The target was an extracellular endo-alpha-(1->5)-L-arabinanase C-terminal domain-containing protein from Luteitalea.

Target sequence, possibly a single domain: MRQKLSMIAAVLAFAVASLHAADVTGKWTAQVAGRDGQTREQTFTLKADGEKLTGTTSGMQGGADVEIKDGTVKGDDIAFTVVRSFQGQEVKILYKGKVSAGEIKFTSQREGGEPREFTAKRVTS

Starting nanobody, numbered sequentially along the chain: QVQLQESGGGLVQAGGSLRLSCAASGTTATFGYAGWYRQAPGKQREWVAGILSAGTLFYADFVKGRFTISRDNAKNTVFLQMNSLKPEDTAVYYCNRRYYYGGQPFSPWGKGTQVTVSS

Co-folded model of the target and the binder:
């Protein structure tokens, strides 16, 4: 773990290059529990450019990917909005994430509703 | 088989306070999300407040700082402190907690506790 800070000084130089704010760029996958108790895969393809975050997330039930909106990166914190259409109504869902090595810990919340939490893992293939 | 029991409801005058409790019983693994909901006669149940597994707190907009959710993990209990109560807060209040057993999510509901705020 804390390995060894002297060795980690050299590893930290590599880790800083690997863990800098732009490292959120990439593809991420999560298993997200629905209200019916079934777990569904949700994917995120993200690109950081300075403090701006762009990208897409998977559509519902095999639908087309949905572009994220208003994406930001501030240190390890990311945020963005996804707008989805459910039976003719647009629903805005706010995502907030904390990025760490290989993981993003997300919270999502639609307006007026309870928050949900899930963890995404980087796709490494 | 987790069972939830709400308590702390009652009749209170506008401007008053109540503290609701939700105790969980039964053998179970670690709880994640816990939330409070309410349902007034003739209306749909609505979310009031929630606390995530890591302790982050969330509130519906209508709460406007009047309610505080908290939990005591040692007693497996979640609380809702309600201050500055208004007649429109009159409802049955329910708690809902999320837990996992065998990798499957479960979200039991309590039976509710009545809160009545008189003008």
């Amino acid at each position: 773990m804390r390995q060894k800070l002297s060795m980690i000084a050299a590893v930290l130089a590599f880790a800083v290059a690997s863990l800098h704010a732009a490292d959120v760029t990439g593809k991420w996958t999560a298993q997200v529990a629905g209200r019916d108790g079934q777990t569904r895969e949700q994917t995120f393809t993200l690109k950081a450019d300075g403090e701006k975050l762009t990208g897409t997330t998977s559509g519902m039930q095999g639908g087309a990917d949905v572009e994220i909106k208003d994406g930001t990166v501030k240190g390890d914190d990311i945020a963005f909005t996804v707008v989805r259409s459910f039976q003719g109504q647009e629903v805005k869902i706010l995502y907030k994430g904390k990025v760490s090595a290989g993981e993003i810990k997300f919270t999502s919340q639609r307006e007026g509703g309870e928050p949900r939490e899930f963890t995404a893992k980087r796709v490494t293939s | 088989q987790v069972q939830l029991q709400e308590s702390g409801g009652g009749l209170v005058q506008a401007g008053g306070s109540l503290r609701l409790s939700c105790a969980a019983s039964g053998t179970t693994a670690t709880f994640g999300y816990a939330g409070w909901y309410r349902q007034a006669p003739g209306k749909q149940r609505e979310w009031v407040a929630g606390i995530l597994s890591a302790g982050t707190l969330f509130y519906a907009d209508f709460v406007k700082g009047r309610f505080t959710i908290s939990r005591d993990n040692a007693k497996n209990t979640v609380f809702l402190q309600m201050n500055s109560l208004k007649p429109e807060d009159t409802a049955v209040y329910y708690c809902n907690r999320r837990y996992y057993y065998g990798g499957q999510p479960f979200s039991p509901w309590g039976k509710g506790t009545q809160v009545t705020v008189s003008s």

All structures and binding changes described here were predicted by computation, not measured.

## Candidate 1: A29→G + S53→G + F58→Y

Computed binding went down with A29→G + S53→G + F58→Y, so the starting nanobody remained the baseline. In CDR2, glycine 53 kept a backbone hydrogen bond to target E117 but lacked serine's side-chain bond to it. Tyrosine 58 still lay against target Q109 and P115 but lost phenylalanine's contact with T107. Position 29 in CDR1 had no stable contact either way, making the CDR2 losses the likelier causes.

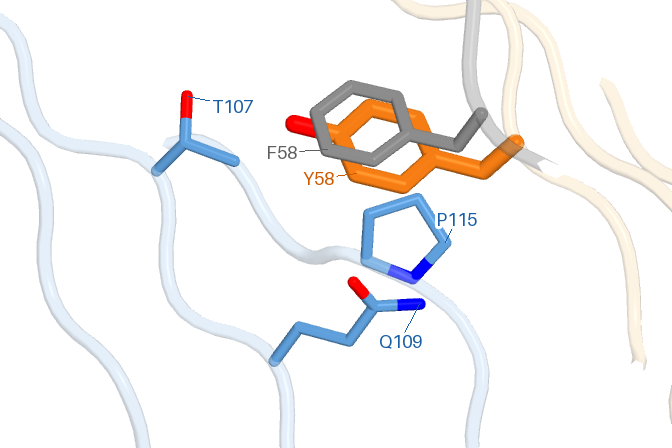
F58→Y is shown with the old side chain in gray, the new one in orange, and target T107, Q109 and P115 in blue. Throughout, dashed lines are the polar contacts of just the one model drawn; the description keeps to bonds found in a majority of the models.

## Candidate 2: L52→N

L52→N alone sent computed binding far down. This CDR2 leucine had rested against target P115 and E117, and with asparagine the nanobody could not be placed reliably. The two side chains are similar in size, which suggested that a polar amide was a poor substitute for hydrocarbon beside the target's proline ring.

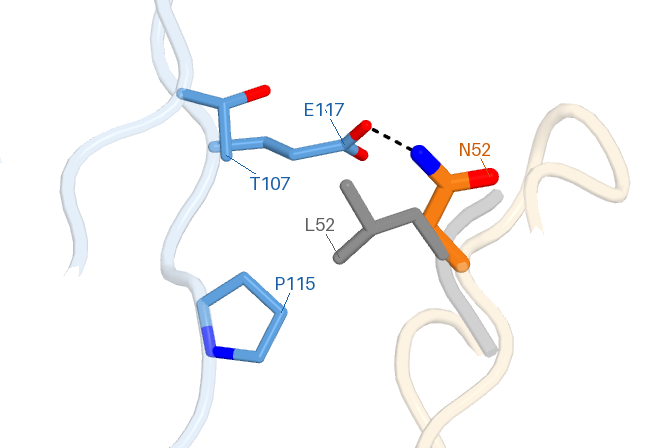
L52→N is shown beside target T107, P115 and E117.

## Candidate 3: S53→P + Y100→D + P105→I

With S53→P + Y100→D + P105→I, computed binding fell steeply, and no dependable complex emerged. In the baseline's CDR3, Y100 had only grazed target A33, and P105 had grazed target A33 and G37. Binder S53 had held target E117 through both backbone and side chain. Proline lacks a hydroxyl and a backbone NH, making it a plausible cause, although the CDR3 mutations could also have contributed.

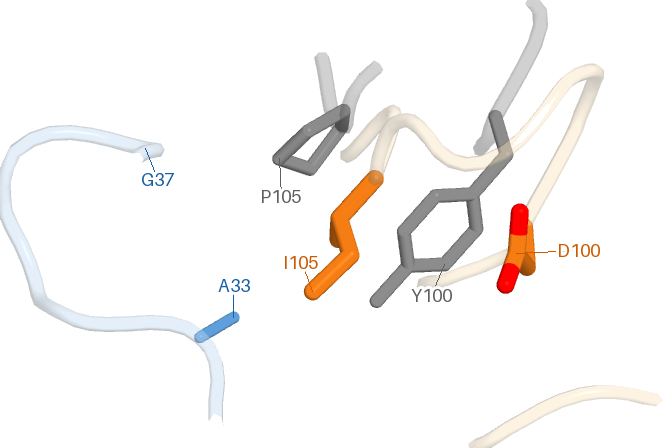
P105→I and Y100→D are shown with target A33 and G37.

## Candidate 4: L52→I + S53→F + F58→Y

L52→I + S53→F + F58→Y left computed binding about level, and the baseline was kept. Isoleucine preserved leucine's contacts with target P115 and E117, as might be expected of another aliphatic residue. Position 53 lost its side-chain bond to target E117 and position 58 lost target T107, while binder Y33 gained contact with target E114. The same losses had accompanied a drop in candidate 1, so something here may have offset them.

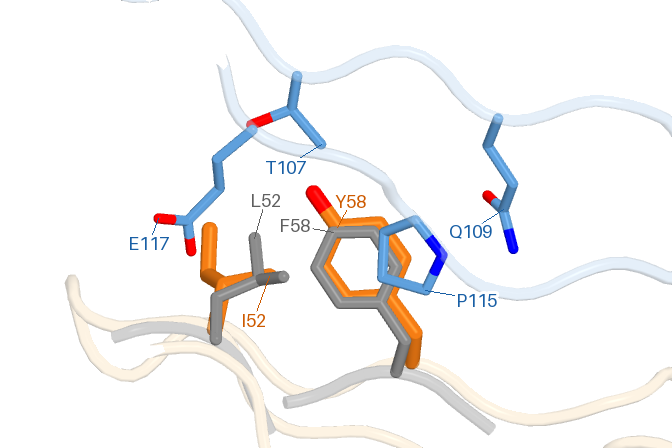
F58→Y and L52→I appear with target T107, Q109, P115 and E117.

## Candidate 5: Y33→H + L52→I + F58→Y

Computed binding went down sharply for Y33→H + L52→I + F58→Y, leaving the nanobody's placement uncertain. Both CDR2 mutations had been tolerated in candidate 4, albeit alongside S53→F, so suspicion fell on histidine. Y33 in CDR1 had leaned on target P115, and a smaller, more polar ring may have covered that proline less well.

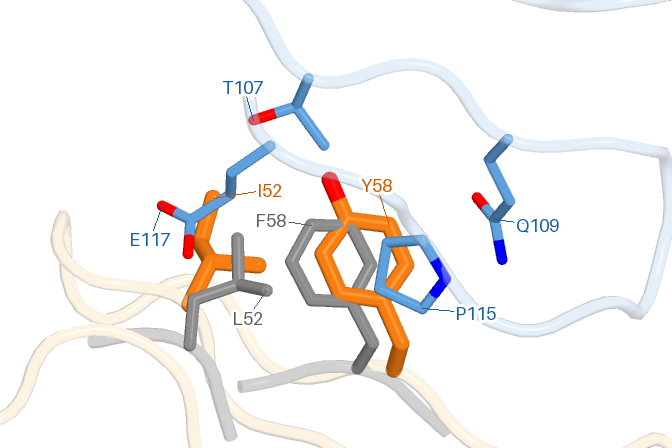
F58→Y and L52→I are drawn near target T107, Q109, P115 and E117.

## Candidate 6: L52→T + F58→K + P105→N

L52→T + F58→K + P105→N brought computed binding down. Threonine 52 kept target P115 but no longer reached E117. Lysine 58 stayed against target Q109 and P115 and hydrogen-bonded to Q109, but lost T107.

In CDR3, asparagine 105 bonded to the backbone of target Q31 and T119 and met target F118. Binder Y33 gained packing and a backbone hydrogen bond with target E117, and binder Y100 reached target T119. These additions apparently could not repay the loss of nonpolar surface in CDR2, perhaps because polar groups must shed water to bond at an interface.

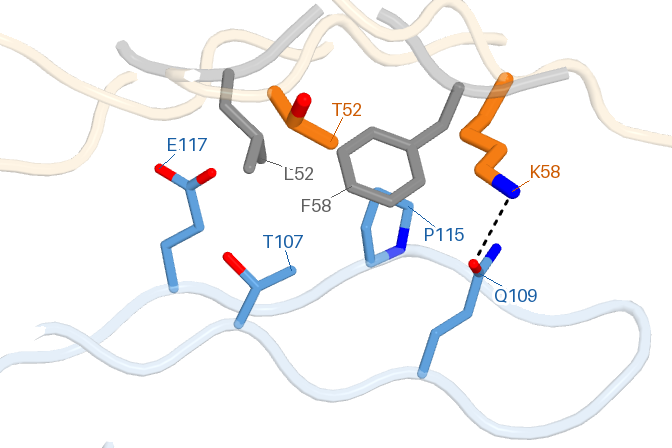
F58→K and L52→T are shown with target T107, Q109, P115 and E117.

## Candidate 7: L52→P + S53→F + F58→Y

A large drop in computed binding followed L52→P + S53→F + F58→Y. This candidate differed from candidate 4 only in having proline rather than isoleucine at 52, which tied the drop to that residue. The modelled complex was too uncertain to interpret, but proline may have distorted the CDR2 backbone and withdrawn the packing against target P115 and E117.

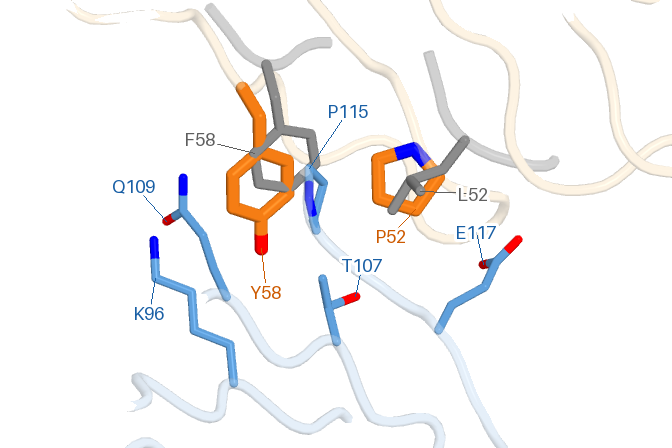
F58→Y and L52→P appear beside target K96, T107, Q109, P115 and E117.

## Candidate 8: A29→G + A54→S + P105→Y

Computed binding went up with A29→G + A54→S + P105→Y, and all three mutations entered the baseline. Tyrosine 105 settled against target A33 and G37, which proline had only brushed. Such small residues leave backbone exposed for a flat ring to cover, offering a plausible explanation.

Serine 54 in CDR2 came into light contact with target E117, while glycine 29 still had no stable partner. Binder Y33 also gained target E114, and binder L52 gained target T107. No mutation could be credited individually.

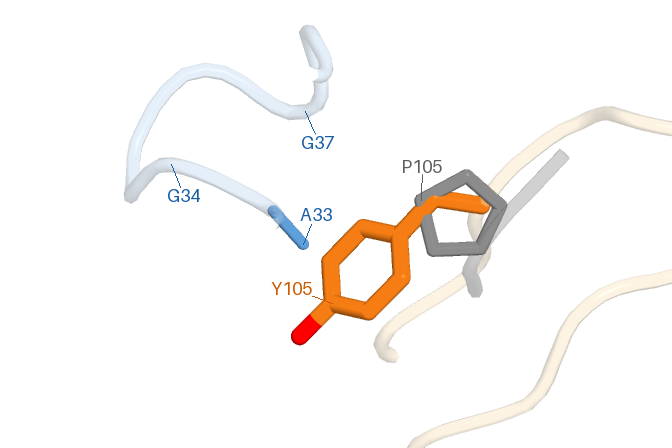
P105→Y is shown with target A33, G34 and G37.

## Candidate 9: S53→R

On the new baseline, S53→R lowered computed binding and was not kept. Arginine retained the backbone hydrogen bond to target E117 but lost the bond made by serine's hydroxyl. Despite its positive charge, it formed no salt bridge with that glutamate, so the lost bond apparently went uncompensated.

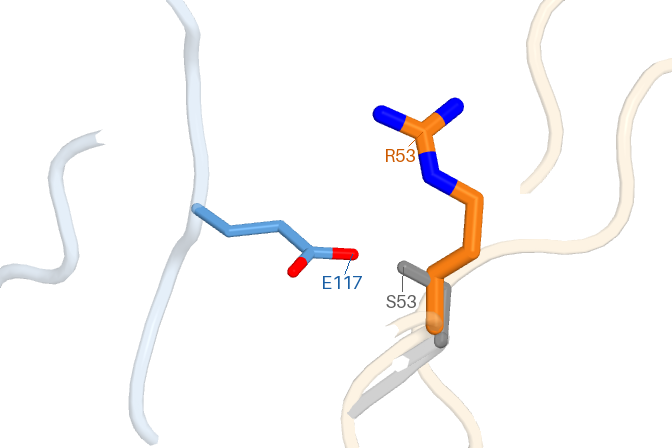
S53→R is drawn beside target E117.

## Candidate 10: S53→R + T56→S + R98→K

S53→R + T56→S + R98→K raised computed binding, and this candidate became the baseline. In CDR3, R98 had formed a salt bridge with target E114 while sitting near the like charge of target R116. Lysine kept the bridge without that close approach, which probably eased repulsion.

Arginine 53 again bonded to target E117 only through backbone, but binder S54 now made both backbone and side-chain hydrogen bonds to it, possibly replacing what S53 had supplied. Position 56 in CDR2 had no lasting contact before or after. Binder L52 gained target R116 and lost T107, binder F58 lost target Q109, and binder positions 37 and 98 no longer packed against target E114. Since S53→R alone had been unfavorable, the gain pointed to one or both of its companions, with lysine the likelier contributor.

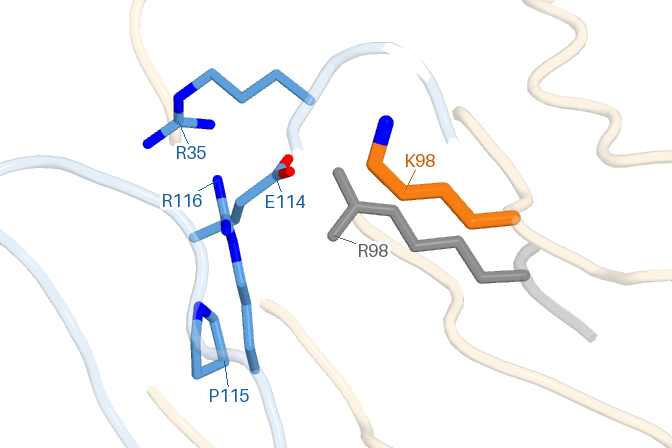
R98→K is shown among target R35, E114, P115 and R116.

## Candidate 11: R53→Y

With R53→Y, computed binding went down, so arginine stayed. Both residues made the same backbone hydrogen bond to target E117, and the contacts did not explain the difference.

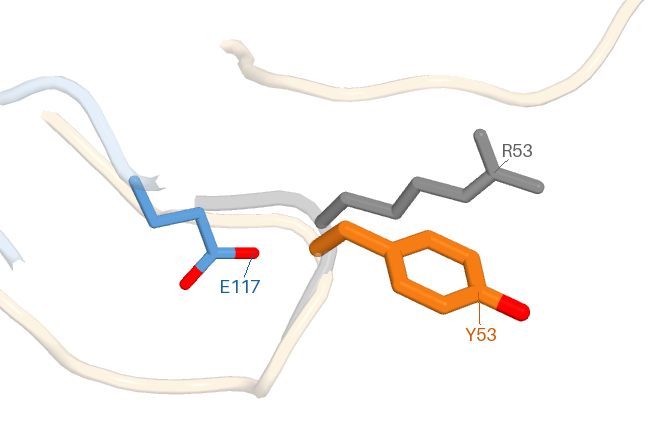
R53→Y appears next to target E117.

## Candidate 12: Y33→R + L52→W + S54→E

Y33→R + L52→W + S54→E drove computed binding far down and gave no trustworthy arrangement of the two proteins. Arginine removed the ring that had covered target E114 and P115. Tryptophan added bulk where leucine had fitted against target P115, R116 and E117. Glutamate replaced a hydrogen-bonding partner of target E117 with a like charge. Any of these could have been responsible.

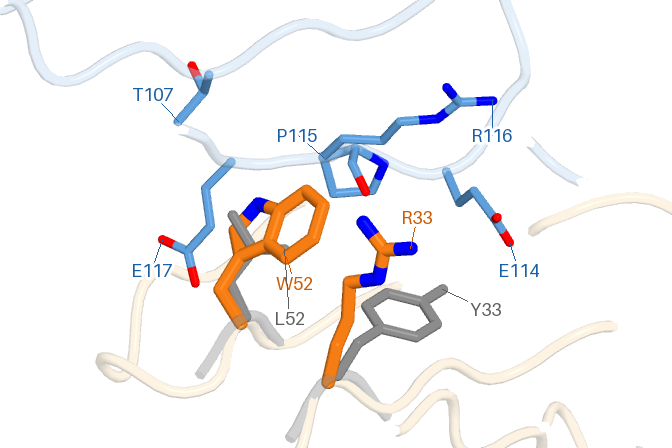
L52→W and Y33→R are laid onto the earlier design's pose, with target T107, E114, P115, R116 and E117.

## Candidate 13: G32→V

Computed binding rose with G32→V, which was carried into the baseline. This CDR1 glycine had made no stable contact, and valine only just reached target E117. Meanwhile, binder Y100 lost a hydrogen bond to the backbone of target G37. The contacts offered little explanation for the gain, though valine may have stiffened the loop next to binder Y33.

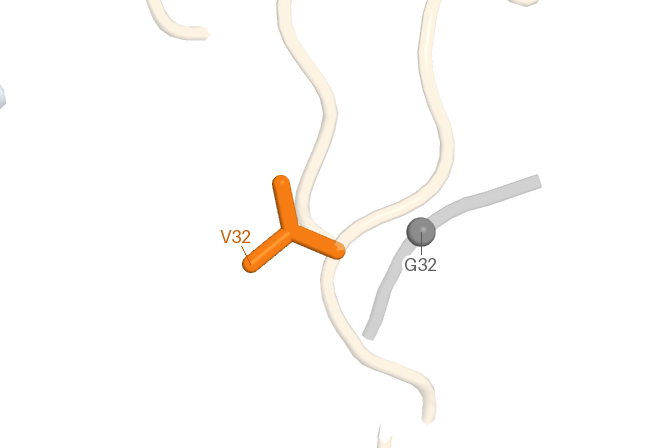
G32→V is shown with no target residue close enough to be drawn.

## Candidate 14: F58→L

F58→L was enough to take computed binding down steeply, and phenylalanine was retained. Its ring had spanned target T107 and P115, whereas the leucine variant had no reliable placement. Hydrophobicity alone seemed insufficient. Tyrosine and lysine had each kept contact with target P115 in some earlier combinations, so leucine may have lacked the necessary reach or shape.

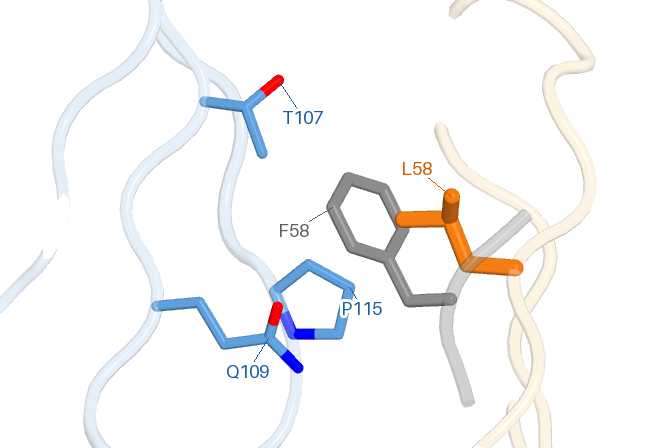
F58→L is drawn with target T107, Q109 and P115.

## Candidate 15: Y33→H + L52→Q + N96→R

After Y33→H + L52→Q + N96→R, computed binding fell far below the baseline, and the complex could not be modelled with confidence. The first two mutations put more polar side chains where Y33 and L52 had covered target P115, echoing candidates 5 and 2. N96 in CDR3 had only skimmed target E114. Any attraction arginine offered there did not rescue the combination, and its own effect remained unknown.

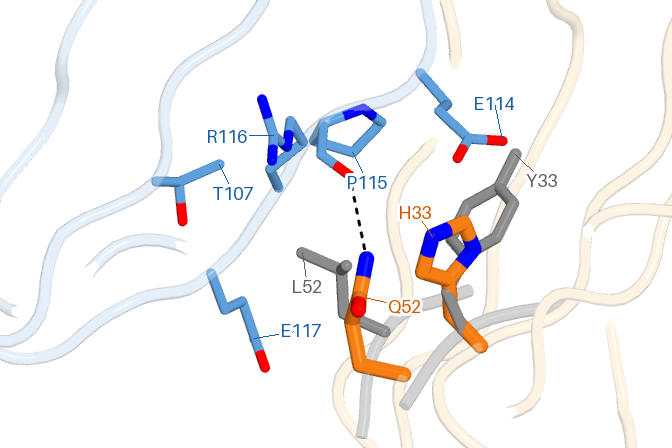
L52→Q and Y33→H appear with target T107, E114, P115, R116 and E117.

## The resulting design

Candidate 13 was the best overall, carrying A29→G + G32→V + S53→R + A54→S + T56→S + R98→K + P105→Y. Its computed binding was far above that of the start, and its interface was predicted with confidence.

Final sequence: QVQLQESGGGLVQAGGSLRLSCAASGTTGTFVYAGWYRQAPGKQREWVAGILRSGSLFYADFVKGRFTISRDNAKNTVFLQMNSLKPEDTAVYYCNRKYYYGGQYFSPWGKGTQVTVSS

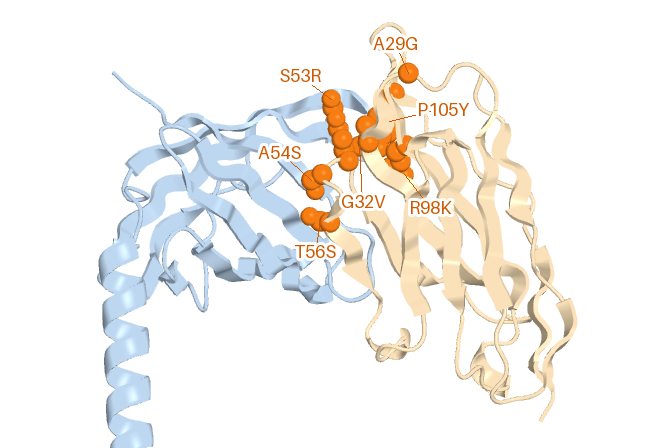
The final complex is shown with the target in pale blue, the binder in pale orange, and side chains that differ from the start as orange spheres.

## What the predictions favored

The modelled interface centered on target G113 to E117, with P115 surrounded by binder Y33, L52, F58 and framework W47. The predictions favored tyrosine at 33, leucine or possibly isoleucine at 52, and phenylalanine at 58, where tyrosine was tolerated in one combination.

The flanking glutamates called for polar partners. Target E114 took a hydrogen bond from framework Y37, which like W47 was never varied, and a salt bridge from binder position 98, where lysine appeared to avoid the charge of target R116. Target E117 was best served by backbone hydrogen bonds from CDR2 plus a serine hydroxyl at 53 or 54. At the binder's periphery, valine was favored at 32, and tyrosine at 105 belonged to a favorable combination.

The clearest things to avoid in the binder were asparagine or proline at 52 and leucine at 58. Replacing Y33, or putting other polar residues or tryptophan at 52, was also disfavored, though only tested in combinations. Above all, the predictions favored preserving the nonpolar cover over target P115, even over gaining hydrogen bonds elsewhere.